An arginine on a loop of the thiosulfate sulfurtransferase GlpE marked the site for this minibinder, with other basic side chains and an exposed tyrosine nearby. All structures here were computed, and each effect reflects how a predictive model rated the interface, with nothing measured.

Target sequence: MTKKTYAGDLTPQQTWDMLSEFPKAQLIDVRTNAEFVYVGNPDLSALNKEVVQVYWQVFPAMDVNSDFIAEIGETISDKETPLLLICRSGVRSLYAAEALTAAGYKECYNIAGGFEGDKNPQGHRGGVNGWKVAGLPWKQG

Starting binder, 67 residues: QSLPELAQRFKELTEFATREVPGRDPKLFDELMDLVFDFIDESAGAGKKAKARPREEFFAKFERALQ

That arginine, R88, initially formed salt bridges with D34 and D38 on the binder's second helix. From the same helix, F37 lay against target A34, E35, Y38 and V39, and I40 against target T32, F59, M62 and R92. The following loop set A44 on target V91 and R92, while the first helix reached target F59 and P60. Each candidate was made from the best design so far, called the parent, and compared with it.

L3V, in the binder's first helix, scored about level with the parent and was not kept. The leucine had rested on target P60, whereas the shorter valine only grazed target A61. Binder A7 also left P60 while binder F10 gained it, which may have offset the losses.

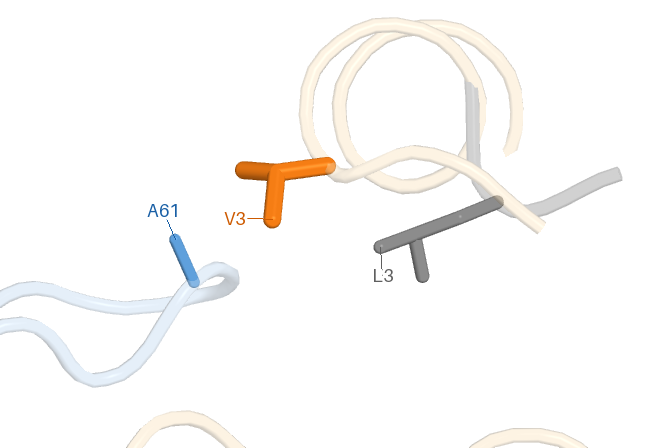
L3V beside target A61, with the old binder laid onto the new pose, the old side chain gray, the new one orange and the target residue blue. Here and below, any dashes link polar atoms that lie close in one sampled model; some don't hold up in repeat predictions, and the text doesn't count them.

P22E, also in the first helix, came out ahead in the prediction and became the parent. Neither residue had a steady contact with the target, so the benefit was probably indirect, perhaps from relieving proline's constraint on the backbone. Binder F10 took over target P60 from binder L3 and A7, and binder F37 exchanged a backbone hydrogen bond to target R88 for packing against it.

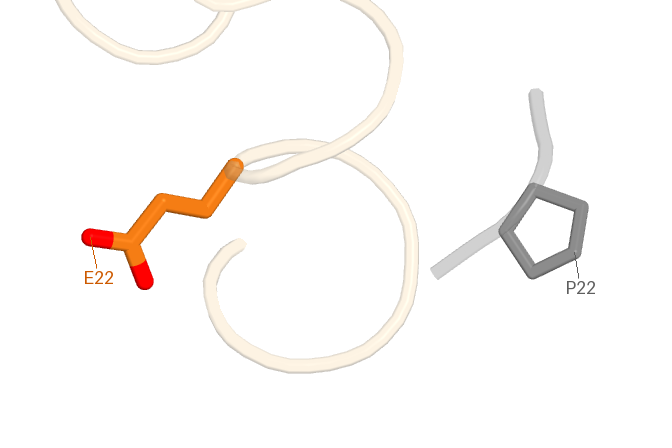
P22E, with the old binder laid onto the new pose and no target residue near enough to draw.

I40Y, in the second helix, scored below the parent. The tyrosine kept the isoleucine's contacts with target T32, F59, M62 and R92, lost E35, and added packing and a backbone hydrogen bond at Q57. Meanwhile, binder S43 lost its bond to Q57 and binder V36 left F59, suggesting that the ring was accommodated at its neighbours' expense.

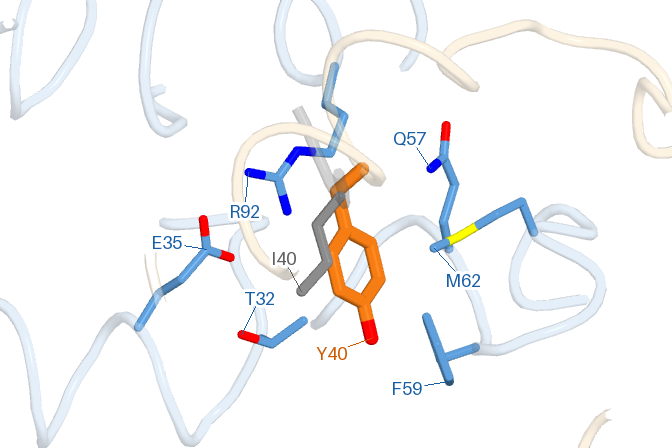
I40Y among target T32, E35, Q57, F59, M62 and R92.

E42Y, further along that helix, fell far behind in the prediction. The glutamate had only brushed target K119, yet with tyrosine the binder could not be placed reliably. A negative charge may have suited this basic part of the target, but so faint a contact did not explain the size of the drop.

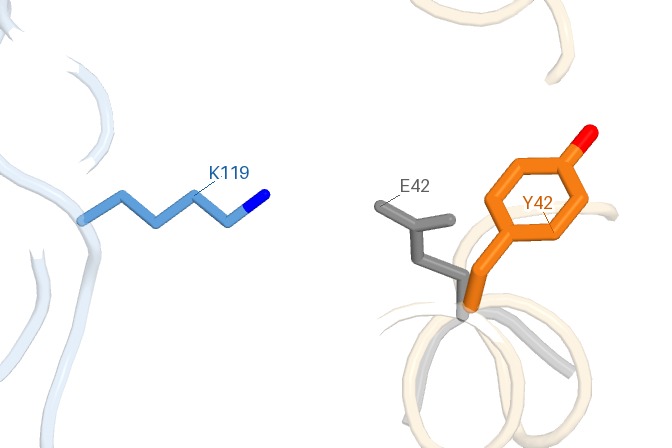
E42Y beside target K119.

E31R+S43T+R55F scored above the parent, and all three mutations were carried forward. In the second helix, position 31 had no steady target contact before or after, while T43 hydrogen-bonded to target Q57, as the serine had, but no longer leaned on target M62. In the third helix, F55 reached target A61, where the arginine had made no lasting contact. Binder A7 and F10 gained packing along this target loop, and binder V36 and F39 lost theirs. No single mutation could be credited.

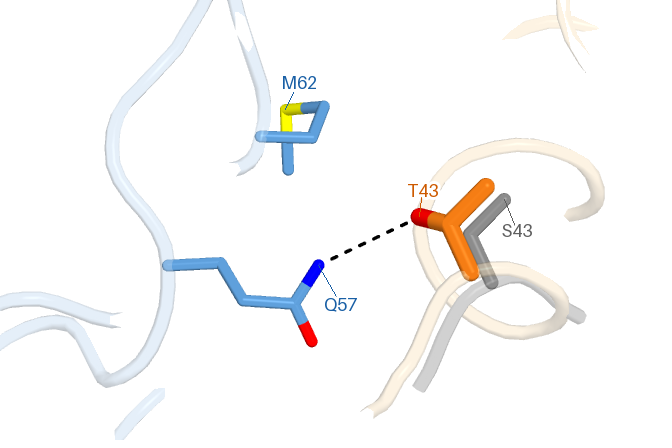
S43T with target Q57 and M62.

G45E, in the loop after the second helix, made essentially no difference to the prediction, so glycine stayed. Its backbone hydrogen bond to target W56 gave way to glancing contacts between the glutamate and target V91 and Y95, suggesting that the bond was dispensable.

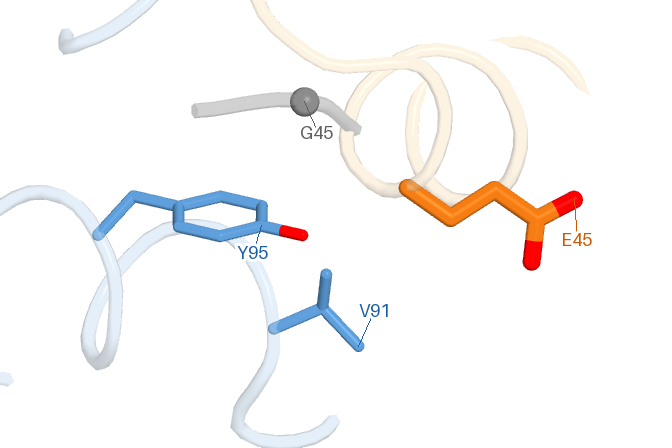
G45E near target V91 and Y95, with the old binder laid onto the new pose.

The I40L candidate scored far below the parent. Leucine retained target T32 and M62, adding R92 and a backbone hydrogen bond to Q57. In the binder's loop, the bond to target W56 passed from G45 to A44, and A46 lost target Y95. Moving the side chain's branch point may have disturbed the local fit, though the contacts hardly accounted for so large a penalty.

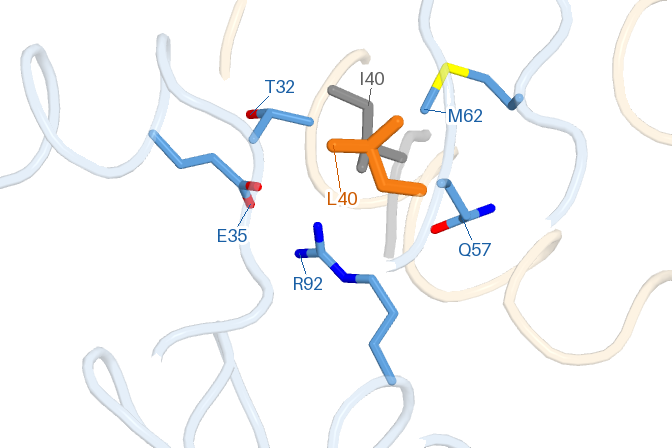
I40L among target T32, E35, Q57, M62 and R92.

D41W+G47Y+K49V came out far behind in the prediction, with no dependable placement of the binder. D41, in the second helix, had packed against target R88, hydrogen-bonded to S89 and formed salt bridges with R92 and R125. Binder G47 in the loop and K49 in the third helix had merely skimmed target V64 and D63, respectively. Replacing a well-paired carboxylate with a bulky neutral ring was the likeliest cause, but D41W was never tested alone.

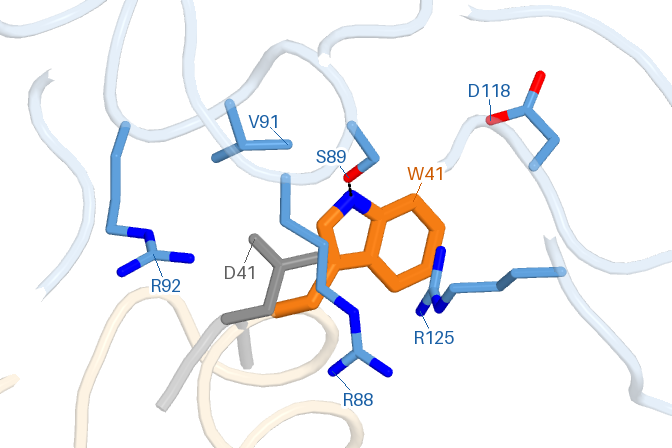
D41W with target R88, S89, V91, R92, D118 and R125.

With A44L in the binder's loop, the design scored far below the parent. The alanine's methyl group had nestled against target V91 and R92, and the leucine version had no clear docking position. There was probably too little room for the larger side chain.

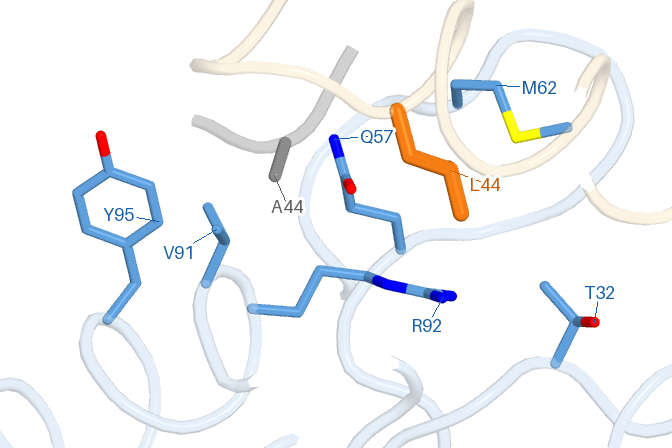
A44L among target T32, Q57, M62, V91, R92 and Y95.

E42L+A44L also finished far behind in the prediction. The pair removed the acid near target K119 and enlarged the side chain facing target V91 and R92, and the modelled complex was again uncertain. Since A44L alone had done as much, this said little about E42L.

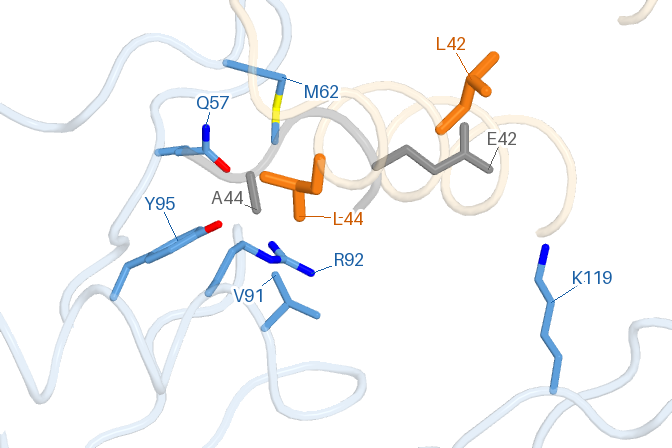
E42L+A44L with target Q57, M62, V91, R92, Y95 and K119.

I40T scored below the parent. Threonine, branched like isoleucine but smaller and polar, held target M62, lost T32, and gained R92 and a backbone hydrogen bond to Q57. The binder's loop also lost contacts with target W56, V91 and Y95. Branching alone apparently could not stand in for isoleucine's nonpolar bulk.

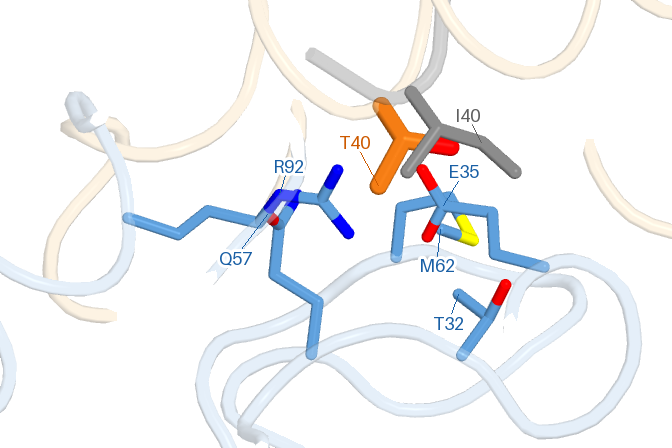
I40T among target T32, E35, Q57, M62 and R92.

F37L+A50Q landed far behind in the prediction and yielded no trustworthy pose. Binder F37 had spanned target A34, E35, Y38, V39 and R88, while A50, in the third helix, had made a backbone hydrogen bond to target D63. Leucine plausibly could not cover the same surface as the flat ring, although the two mutations were not separated.

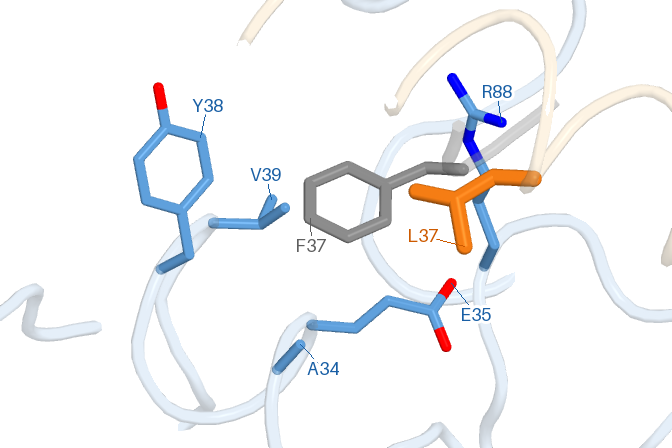
F37L facing target A34, E35, Y38, V39 and R88.

E15D+T18I, both in the first helix, came out ahead in the prediction and became the parent. Position 15 made no steady target contact either way, but I18 settled against target Y38, which the threonine had not held. Nonpolar cover for that ring was a reasonable explanation, though a contribution from D15 could not be excluded.

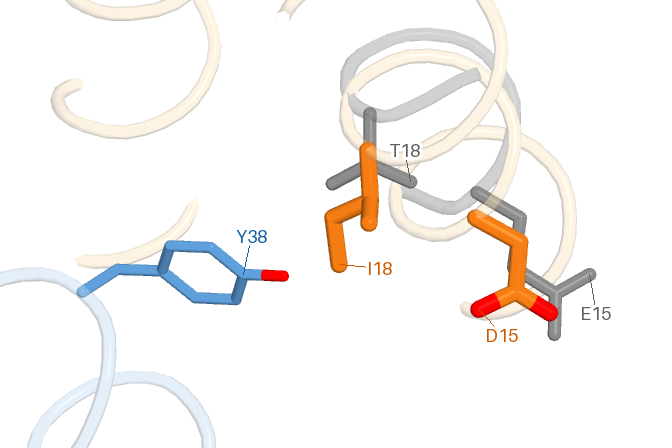
E15D+T18I with target Y38.

P54L, in the third helix, scored above the parent and was kept. Neither side chain engaged the target steadily, but leucine suits a helix better than proline and may have repositioned its neighbours. Binder K51 gained a hydrogen bond to the backbone of target A61, and binder T43 and A44 gained packing on target M62 and Y95, respectively. In exchange, binder F10 left M62, and backbone hydrogen bonds to target W56 and Q57 disappeared.

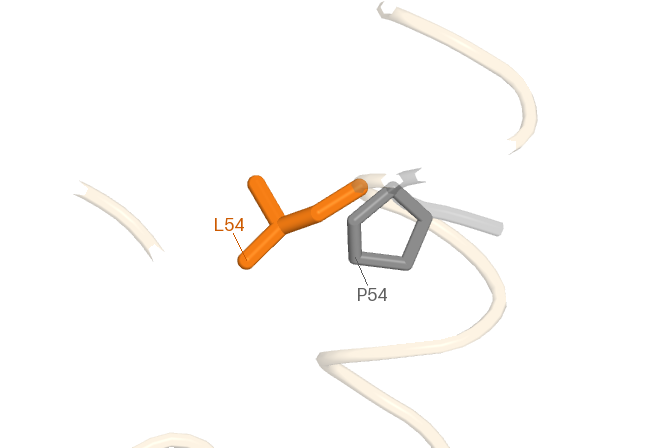
P54L, with no target residue close enough to show.

F29W, in the second helix, came out behind in the prediction. Both rings lay against target Y38, but with tryptophan present, binder I18 lost its contact there. The larger ring may have crowded it out, and renewed packing of binder F10 on target M62 did not make up the difference.

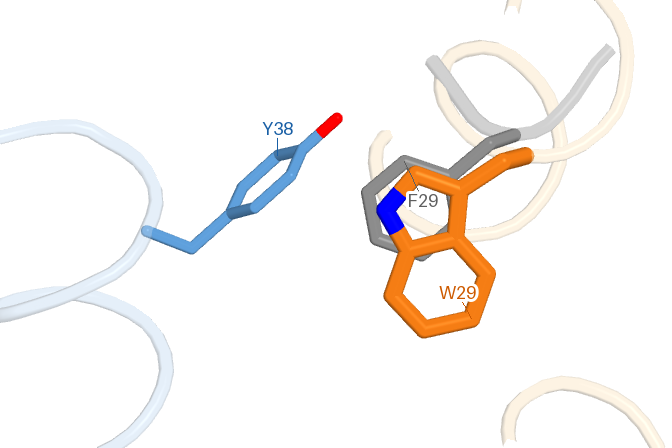
F29W beside target Y38.

I40M+F55Y roughly tied with the parent and was not adopted. The flexible methionine kept target T32 and M62 and also reached E35 and F59. Binder Y55 hydrogen-bonded to the backbone of target P60 and A61, which the phenylalanine had only grazed, while binder A44 lost target V91. Both mutations may have been neutral, or their effects may have cancelled.

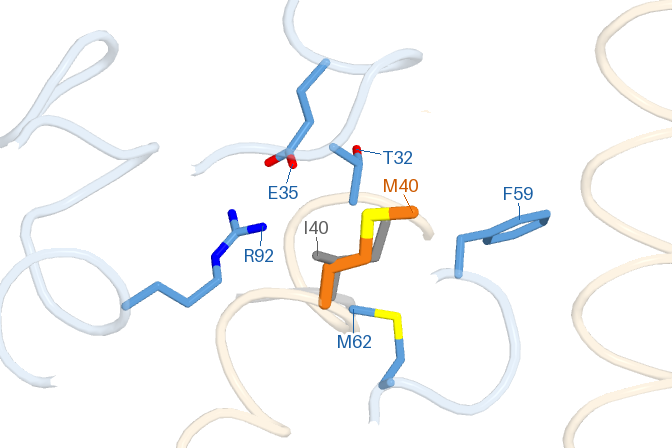
I40M among target T32, E35, F59, M62 and R92.

T43N, at the end of the second helix, scored below the parent. Threonine had offered a hydrogen bond to target Q57 and packing against M62, whereas asparagine scarcely reached either. Binder A44 also left target V91 and Y95, and binder K51 lost its bond to target A61. The compact pairing of hydroxyl and methyl probably helped seat this whole stretch.

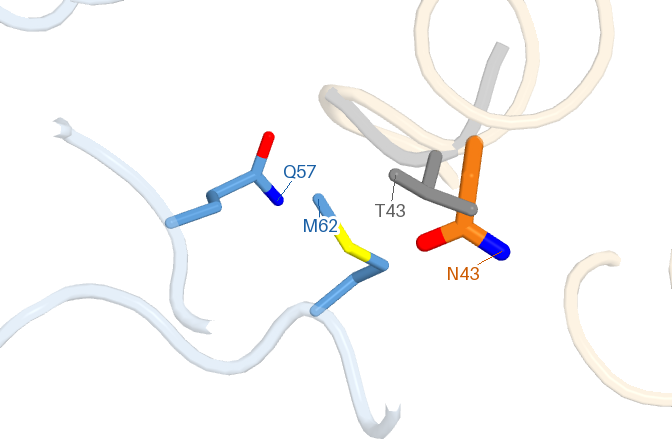
T43N with target Q57 and M62.

A7Y+K51M fell behind in the prediction. In the first helix, tyrosine met target P60 and A61 just as alanine had. In the third, methionine only brushed A61, giving up the lysine's hydrogen bonds to the backbone of target A61 and M62 and its salt bridge with D63. Losing the charged amine seemed the likelier cause, although neither mutation was tried alone.

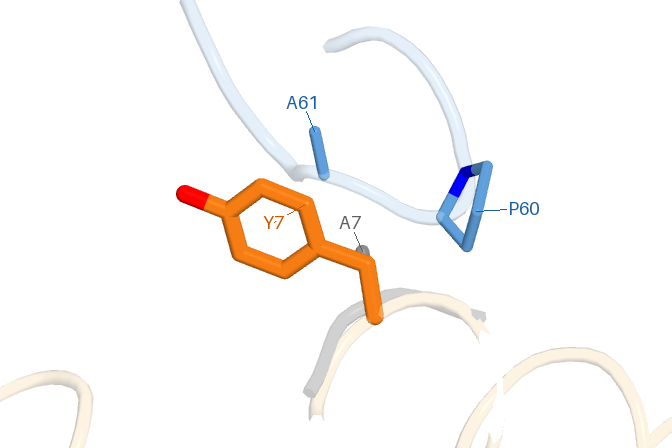
A7Y beside target P60 and A61.

The best design overall carried E15D+T18I+P22E+E31R+S43T+P54L+R55F and scored far above the start, with a confidently predicted interface.

Final binder: QSLPELAQRFKELTDFAIREVEGRDPKLFDRLMDLVFDFIDETAGAGKKAKARLFEEFFAKFERALQ

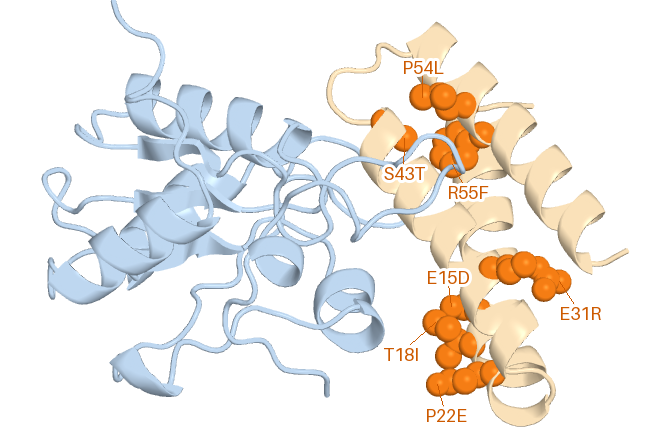
The final complex, with the target pale blue, the binder pale orange and side chains that differ from the start as orange spheres.

The predictions favored a binder whose second helix met the target's basic patch with acids: D34 at target R88, D38 at R88, K119 and R125, and D41 at S89, R92 and R125, although D34 and D38 were never varied. Nonpolar packing came from binder F37, I18 and F29 around target Y38, binder I40 on target T32 and M62, and binder F10 on target F59 and P60. Also favored were a small A44 against target V91, R92 and Y95, a compact hydrogen-bonding T43 at target Q57, and a positive K51 at target D63. Away from the contacts, replacing the binder's helical prolines at 22 and 54 helped.

The predictions argued against leucine at binder position 44, tyrosine at 42, asparagine at 43, tryptophan at 29, and leucine, threonine or tyrosine at 40, where methionine was tolerated alongside F55Y. On the weaker evidence of combined mutations, they also argued against giving up the binder's ring at 37, acid at 41 or amine at 51.